# A minibinder against a Latilactobacillus nitroreductase family protein

## The starting design

The starting design was a 67-residue minibinder that laid two helices and two strands against a nitroreductase family protein from Latilactobacillus. All structures and outcomes here are computed predictions of binding, with no assay behind them.

Target: MATGGTLASIKADHLERTQNKVKGNSDLAVIHRVDWGQAMAENSRVWNAEISDYLGEEGLAAFSDLQMHLFNAPAVIYLTVERKVSPWMIYDMGAFSQSILLAAANEQVDTIPAYETAKYPDAIRKIVGTPDNEVIIGGIAMGYRSEGKINQFHAKRSPLDHFLTIKH

Starting binder: SKFSPAIRALLAVEDPAAPEALEAIFDFLARKDSGDGSSGELAELLSYRLPTRRGRPVRLIAVFESS

Predicted complex (target, then binder):
Amino acid sequence: MATGGTLASIKADHLERTQNKVKGNSDLAVIHRVDWGQAMAENSRVWNAEISDYLGEEGLAAFSDLQMHLFNAPAVIYLTVERKVSPWMIYDMGAFSQSILLAAANEQVDTIPAYETAKYPDAIRKIVGTPDNEVIIGGIAMGYRSEGKINQFHAKRSPLDHFLTIKH
Amino acid sequence: SKFSPAIRALLAVEDPAAPEALEAIFDFLARKDSGDGSSGELAELLSYRLPTRRGRPVRLIAVFESS
Repeated sequence: MATGGTLASIKADHLERTQNKVKGNSDLAVIHRVDWGQAMAENSRVWNAEISDYLGEEGLAAFSDLQMHLFNAPAVIYLTVERKVSPWMIYDMGAFSQSILLAAANEQVDTIPAYETAKYPDAIRKIVGTPDNEVIIGGIAMGYRSEGKINQFHAKRSPLDHFLTIKH
Repeated sequence: SKFSPAIRALLAVEDPAAPEALEAIFDFLARKDSGDGSSGELAELLSYRLPTRRGRPVRLIAVFESS
């Protein structure tokens, strides 16, 4: 027997659509792979290789399962704004999102800002009851720390001499 | 759940009501995590409409697992 809560309904819709391979339709447009420039494609390939090497085959399967279930998070924060959305408003919402992440860390709450949380926005608007003229900028999955391997992953950073120039 | 002055200042850049909204959200999450039945019966959704410094309201919505 299925019972509905707001987040449970969002998770059920997300799981069903992901299992049926429904294309995501986030309110903020994503650039599909066919439109990527070479640098974007190479950076994505490198990142995917790094996480694949770190997680291994079983770890990748576990990560995909977490995405499918919205990380088993007990809470999600959504940010919405009215249309029309300017690039400066998106920038401001990014800064606000980062401040939320810092506040959560101060409270020992783990966060995952993720495309997956906002992948199917029509269901979110219907379930949450937000107006159709509002754009869901993004979502942040929140909860208390699990001890899983993925929580320890850190992407490599370039050495300073790759991006810093000092003239003497 | 009381934010430090630095965290409150960061949140308040977008809206002076954001610190209180987020404190309420994190307090609610903490009560649900501790198994407090009272918090589990209070809300599955908290929604705040915050004015922005650019004149457009931002809606901050927290949705929670039901108990």

The binder's helices covered a largely nonpolar target helix, including Phe96, Ile100 and Ala103. Its second strand made backbone hydrogen bonds to target Val76, Tyr78 and Thr80, with salt bridges around the margins. Each mutant was made from, and compared with, the best design so far, called the parent.

## Ala18Met, Ala30Lys, Leu45Gln and Ser66Ala

Binder Ala18 touched target Phe96 and Leu45 touched target Val128, while Ala30 and Ser66 only grazed the target's Tyr144 and Gly5. The modelled interface improved, and this mutant became the parent.

Met18 reached target Ile100 as well as Phe96, Lys30 formed a salt bridge with target Glu107, and Gln45 hydrogen-bonded to the backbone of target Val128. Ala66 remained peripheral. Fuller nonpolar coverage and the new polar pairings could each have helped.

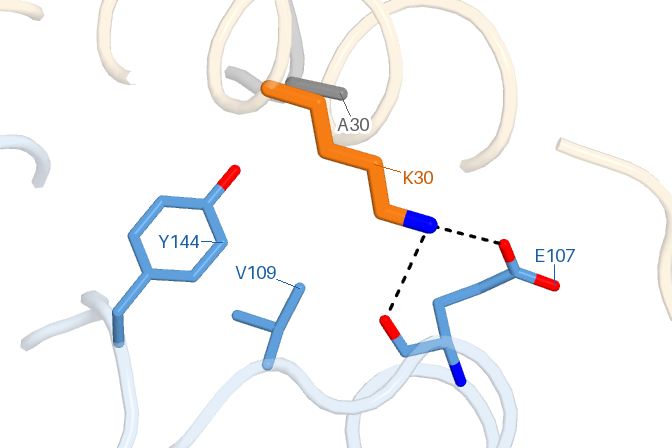
Ala30Lys beside target Glu107, Val109 and Tyr144, with the old side chain gray, the new one orange and target residues blue. Here and below, any dashes link polar atoms that lie close in one sampled model; a bond that most other predictions lack is treated as absent in the text.

## Met18Leu and Phe26Glu

Binder Met18 spanned target Phe96 and Ile100, and Phe26 lay against target Ala103, Ala104, Glu107 and Met142. With both replaced, the modelled interface deteriorated.

Leu18 no longer reached target Ile100. Glu26 gave up the ring's nonpolar contacts and brought a negative charge close to target Glu107, whose salt bridge with binder Lys30 disappeared. Lost packing and charge repulsion were both plausible causes.

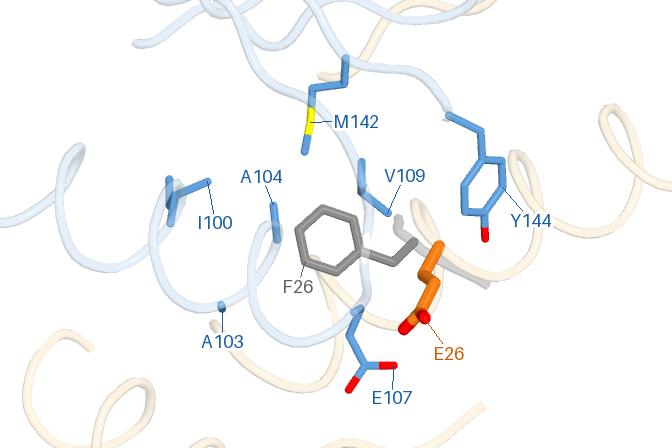
Phe26Glu among target Ala103, Ala104, Glu107 and Met142.

## Ile7Val, Lys30Ala, Glu44Asp and Arg56Ser

Binder Ile7 touched target Leu102, Ala103 and Asn106, and Lys30 paired with target Glu107. Glu44 and Arg56 hydrogen-bonded to the target backbone at Thr6 and Arg83. The modelled interface deteriorated sharply.

The binder adopted a different pose, with Val7 against target residues including Trp47, Ile51 and Phe63. Ala30 and Asp44 had no lasting partners, though Ser56 still met target Met89. Shortening several anchors at once may have undermined the original placement.

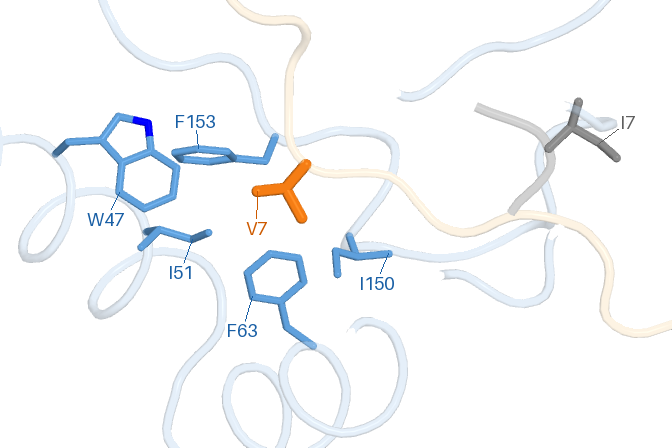
Ile7Val near target Trp47, Ile51 and Phe63, with the old binder laid onto the new pose.

## Glu44Thr and Arg56Thr

Binder Glu44 sat against target Gly5 and Thr6, while Arg56 touched target Met89 and the Arg83 backbone. This pair improved the modelled interface and was carried forward.

Thr44 hydrogen-bonded to the backbone of target Gly4 and Gly5, and Thr56 kept the Met89 contact. Threonine is compact and offers both a hydroxyl and a methyl group, which may have suited these partly polar margins.

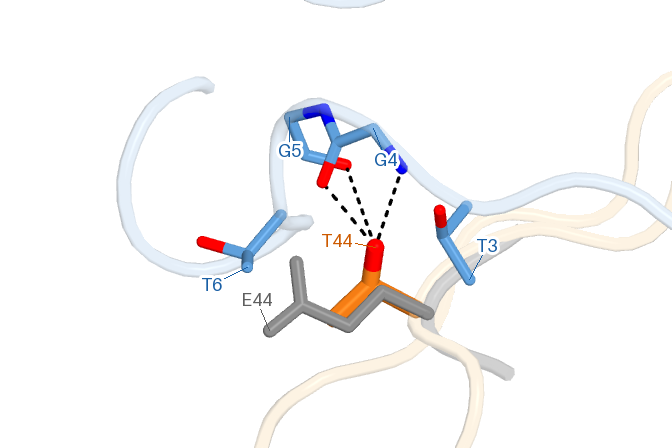
Glu44Thr beside target Thr3, Gly4, Gly5 and Thr6.

## Phe3Tyr, Leu22Ile, Lys30Glu and Leu46Ile

Binder Phe3 touched target Ala103, Asn106 and Glu107, Leu22 met target Ile100, and Lys30 paired with target Glu107. Leu46 had no consistent partner. The modelled interface was essentially unchanged, so the parent stayed.

Tyr3 retained only target Glu107, Ile22 still met target Ile100, and Ile46 stayed clear. Glu30 lost the salt bridge, suggesting that it was dispensable, unless binder Ile25's new contact with target Ile77 compensated.

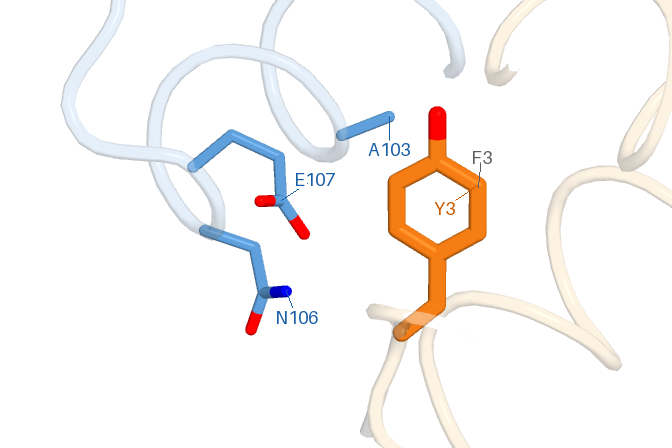
Phe3Tyr beside target Ala103, Asn106 and Glu107.

## Phe26Tyr, Leu50Arg, Arg59Glu and Phe64Leu

Binder Phe26 occupied the patch around target Ala104, and Leu50 touched target Phe96. Arg59 formed a salt bridge with target Glu134, and Phe64 rested on target Ala75. The modelled interface deteriorated severely.

The mutant could not be placed reliably, leaving no contacts to interpret. Polar groups on nonpolar patches, or a reversed charge facing target Glu134, might have been responsible.

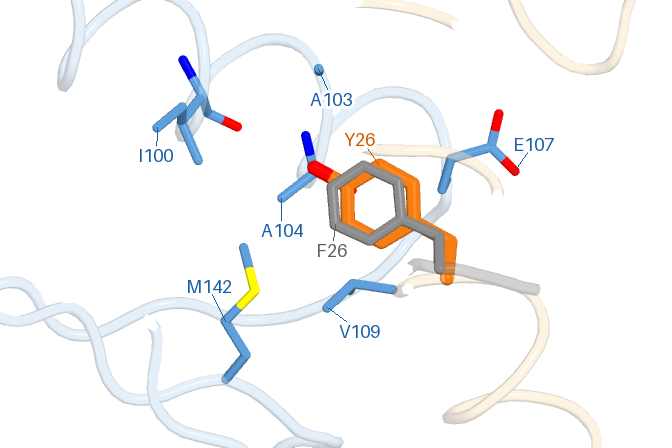
Phe26Tyr with target Ile100, Ala103, Ala104, Glu107 and Met142.

## Ser1Val and Leu60Met

Binder Ser1 had no lasting contact in this parent, whereas Leu60 sat among target Ile77, Leu79 and Phe96. The modelled interface improved, giving a new parent.

Val1 leaned on target Glu107, and Met60 kept leucine's partners. Elsewhere, binder Glu14 gained a hydrogen bond to target Ser99 but approached the like-charged target Asp92. Flexible methionine may have fitted the pocket more closely, although its effect was not separated from that of Val1.

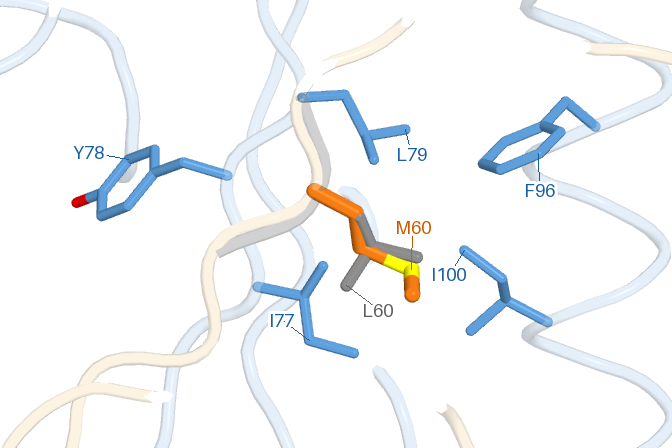
Leu60Met among target Ile77, Leu79 and Phe96.

## Arg59Leu and Val63Ile

On the binder's second strand, Arg59 paired with target Glu134, and Val63 touched target Thr6, Leu7 and Tyr78. These mutations made the modelled interface deteriorate.

Both positions kept their backbone hydrogen bonds, and Ile63 added side-chain contacts with target Ile10 and Val76. Leu59 could not form the salt bridge, although binder Arg49 picked up Glu134. That exchange may have been unfavorable, or isoleucine may have crowded the strand.

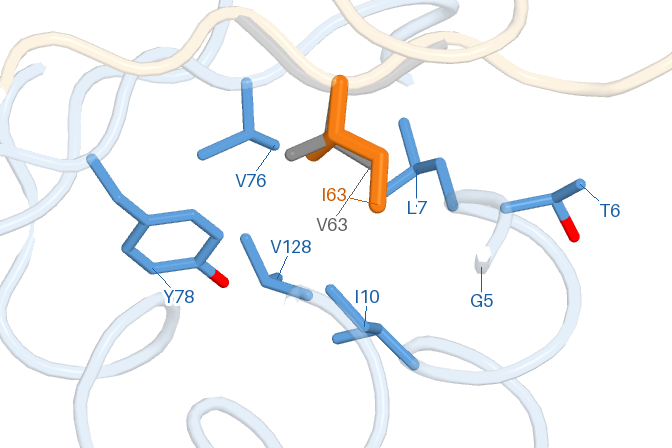
Val63Ile among target Thr6, Leu7, Ile10, Val76 and Tyr78.

## Ile7Thr and Thr56His

Binder Ile7 contacted target Ala103 and Asn106. In this parent, Thr56 touched target Met89 and hydrogen-bonded to target Asp92. The modelled interface deteriorated.

Thr7 gained a hydrogen bond to target Asn106 but offered less nonpolar surface. His56 reached target Val81, yet neither it nor binder Thr52 hydrogen-bonded to target Asp92. The bulkier ring may have disturbed that polar cluster.

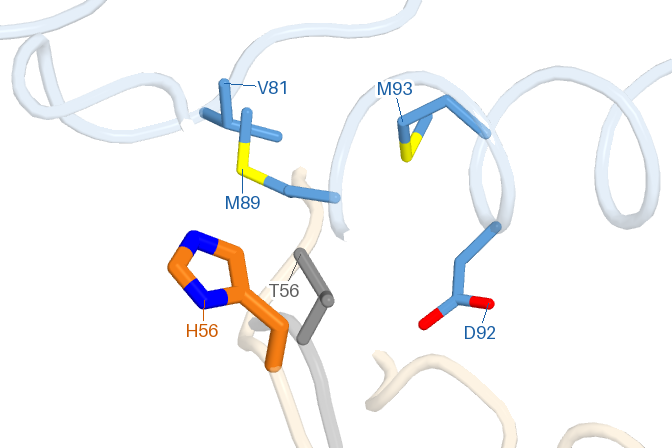
Thr56His near target Val81, Met89, Asp92 and Met93.

## Ser4Asp, Glu14Gln, Glu41Gln and Glu65Gln

Binder Ser4 and Glu41 merely brushed the target's Asn106 and Met1. Glu14 met target Phe96 and Ser99, and Glu65 formed a salt bridge with target Lys11. Again the modelled interface deteriorated.

Asp4 and Gln41 contributed little contact. Gln14 removed the like-charge pairing with target Asp92 but left Phe96, and Gln65 held target Lys11 through a neutral hydrogen bond. Those losses may have outweighed any relief from repulsion.

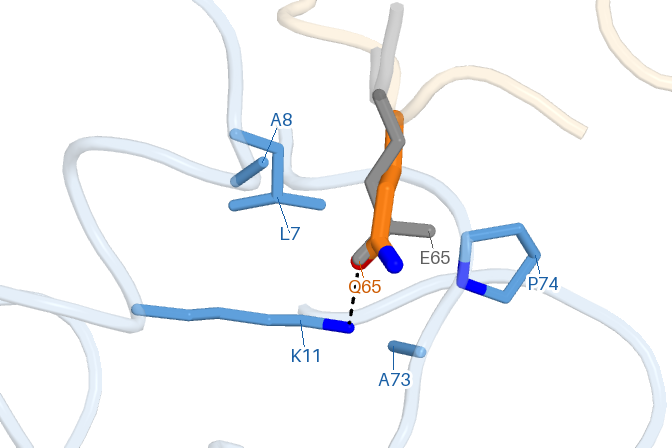
Glu65Gln beside target Leu7, Ala8, Lys11 and Pro74.

## Glu14Val and Arg54Tyr

Binder Glu14 hydrogen-bonded to target Ser99 and touched Phe96, while Arg54 lay against target Asp92. A large deterioration of the modelled interface followed.

Val14 kept target Phe96 but could not hydrogen-bond through its side chain, and Tyr54 scarcely reached target Asp92. Losing the Ser99 bond and a positive charge near the aspartate could both have mattered.

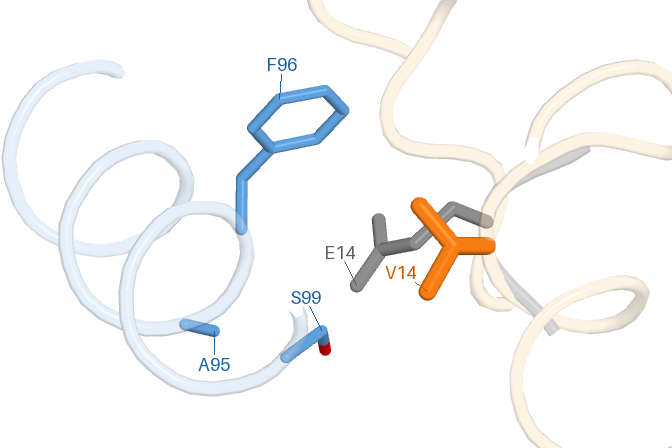
Glu14Val beside target Ala95, Phe96 and Ser99.

## Thr44Asp and Thr56His

Binder Thr44 hydrogen-bonded to the backbone of target Gly5, and Thr56 to target Asp92. The modelled interface deteriorated markedly.

Asp44 bonded to target Thr6 instead, and binder Gln45 also lost its bond to Gly5. His56 retained only target Met89. Its missing Asp92 bond was a recurring suspect, but the contacts did not explain the size of the decline.

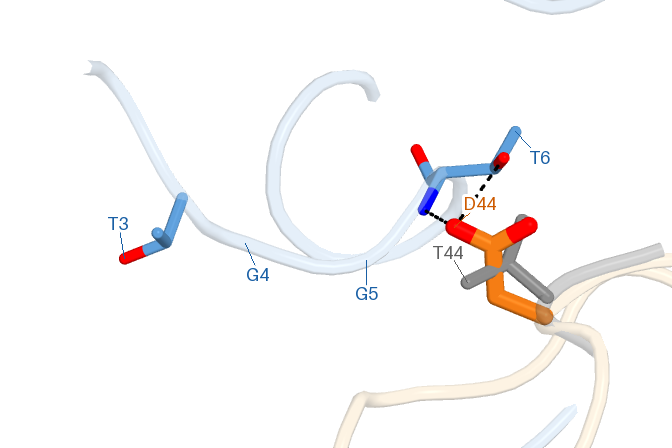
Thr44Asp beside target Thr3, Gly4, Gly5 and Thr6.

## Glu41Phe, Arg49Lys, Arg59Gln and Ala62Met

Binder Glu41, Arg49 and Ala62 made only glancing contacts, whereas Arg59 engaged target Pro131 and Glu134. Here the modelled interface deteriorated steeply.

Phe41 found no partner and Lys49 only skimmed target Glu134. Gln59 kept just its backbone bond to target Thr80, while Met62 pressed against target Ala75 and Ile77. The lost salt bridge or added bulk along the strand probably contributed.

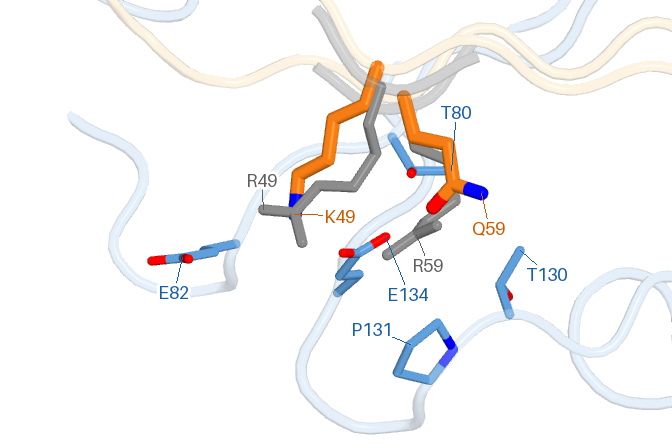
Arg59Gln and Arg49Lys near target Thr80, Glu82, Pro131 and Glu134.

## Leu11Ala and Pro51Arg

Binder Leu11 touched target Ser99 and Ala103, and Pro51 grazed target Phe96. The modelled interface held about level, and the parent was retained.

Ala11 lost contact with the target, while Arg51 remained marginal. Leucine's packing may have been worth little, or been offset by changes such as binder Arg54 regaining a salt bridge with target Asp92.

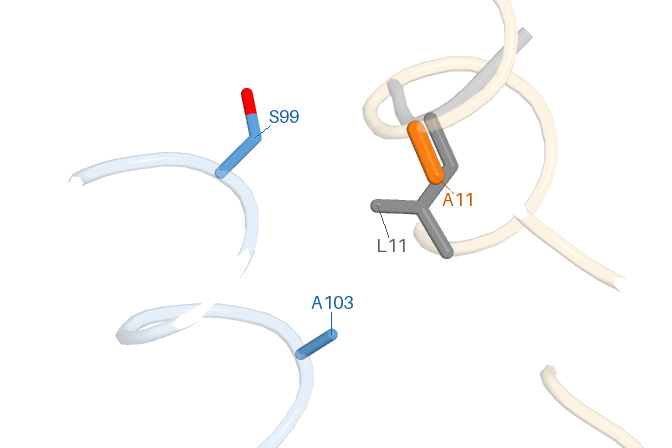
Leu11Ala facing target Ser99 and Ala103.

## Met18Ile and Gln45Asn

Binder Met18 covered target Phe96 and Ile100, and Gln45 hydrogen-bonded to the target backbone at Gly5 and Val128. The modelled interface deteriorated substantially.

Ile18 missed target Ile100, as leucine had, and Asn45 lost both hydrogen bonds. Each replacement kept similar chemistry with less reach, suggesting that length mattered at one or both positions.

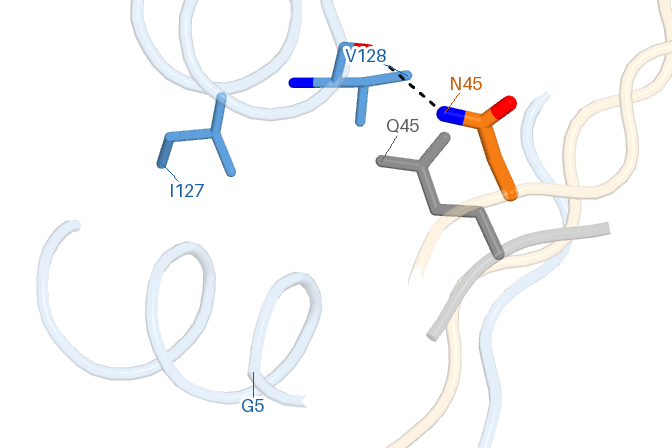
Gln45Asn near target Gly5, Ile127 and Val128.

## Leu11Ala and Glu65Asp

Binder Leu11 rested on target Ser99 and Ala103, and Glu65 paired with target Lys11. The modelled interface showed no clear change, and neither mutation was kept.

Ala11 again made no lasting contact, while Asp65 preserved the salt bridge. Charge therefore seemed more important than length at binder position 65.

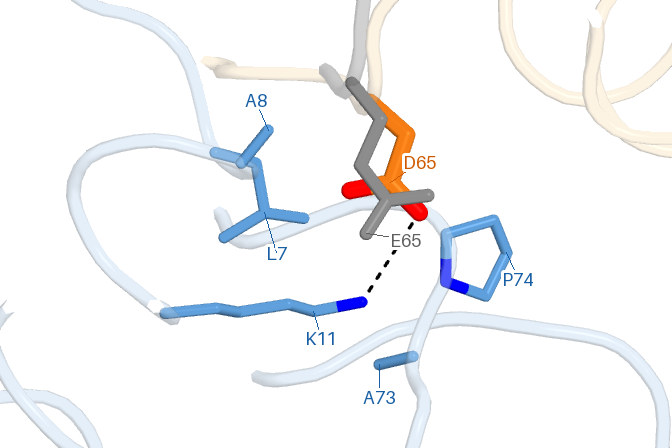
Glu65Asp beside target Leu7, Ala8, Lys11 and Pro74.

## The final design and what the target favors

The best design was the parent produced by Ser1Val and Leu60Met, which also carried Ala18Met, Ala30Lys, Glu44Thr, Leu45Gln, Arg56Thr and Ser66Ala. Its modelled interface was confidently placed and greatly improved over the start.

Final binder: VKFSPAIRALLAVEDPAMPEALEAIFDFLKRKDSGDGSSGELATQLSYRLPTRRGTPVRMIAVFEAS

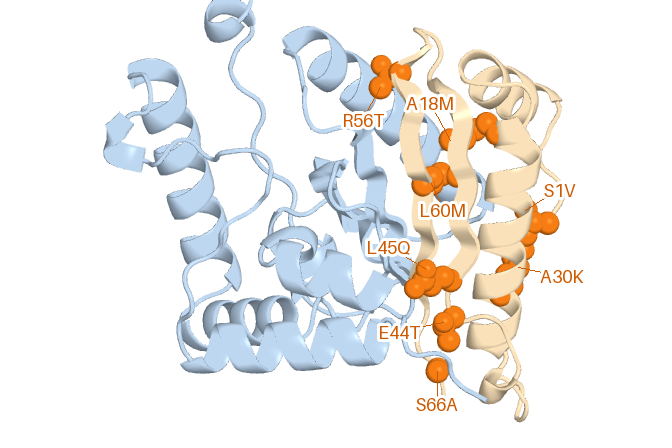
The final complex, with the target pale blue, the binder pale orange and side chains that differ from the start as orange spheres.

Because mutations always came in groups, preferences at single positions remained inferences. The predictions favored a binder strand, residues 59 to 63, paired with the target backbone from Val76 to Thr80. Beside it they favored nonpolar side chains: far-reaching Met18 over target Phe96 and Ile100, Met60 among target Ile77, Leu79 and Phe96, and Phe26 and Ile7 around target Ala103.

At the margins, they favored binder Arg59 facing target Glu134, an acid at position 65 facing target Lys11, and Glu14 bonding to target Ser99. Compact hydroxyl-bearing threonines suited binder positions 44 and 56, and glutamine bridged target backbone groups from position 45. Binder Leu11 and the Lys30 salt bridge appeared less important.

The changes to avoid, by these predictions, were an acid at binder position 26, less reach at 18 or 45, aspartate at 44, histidine at 56, and loss of the positive charge at 59.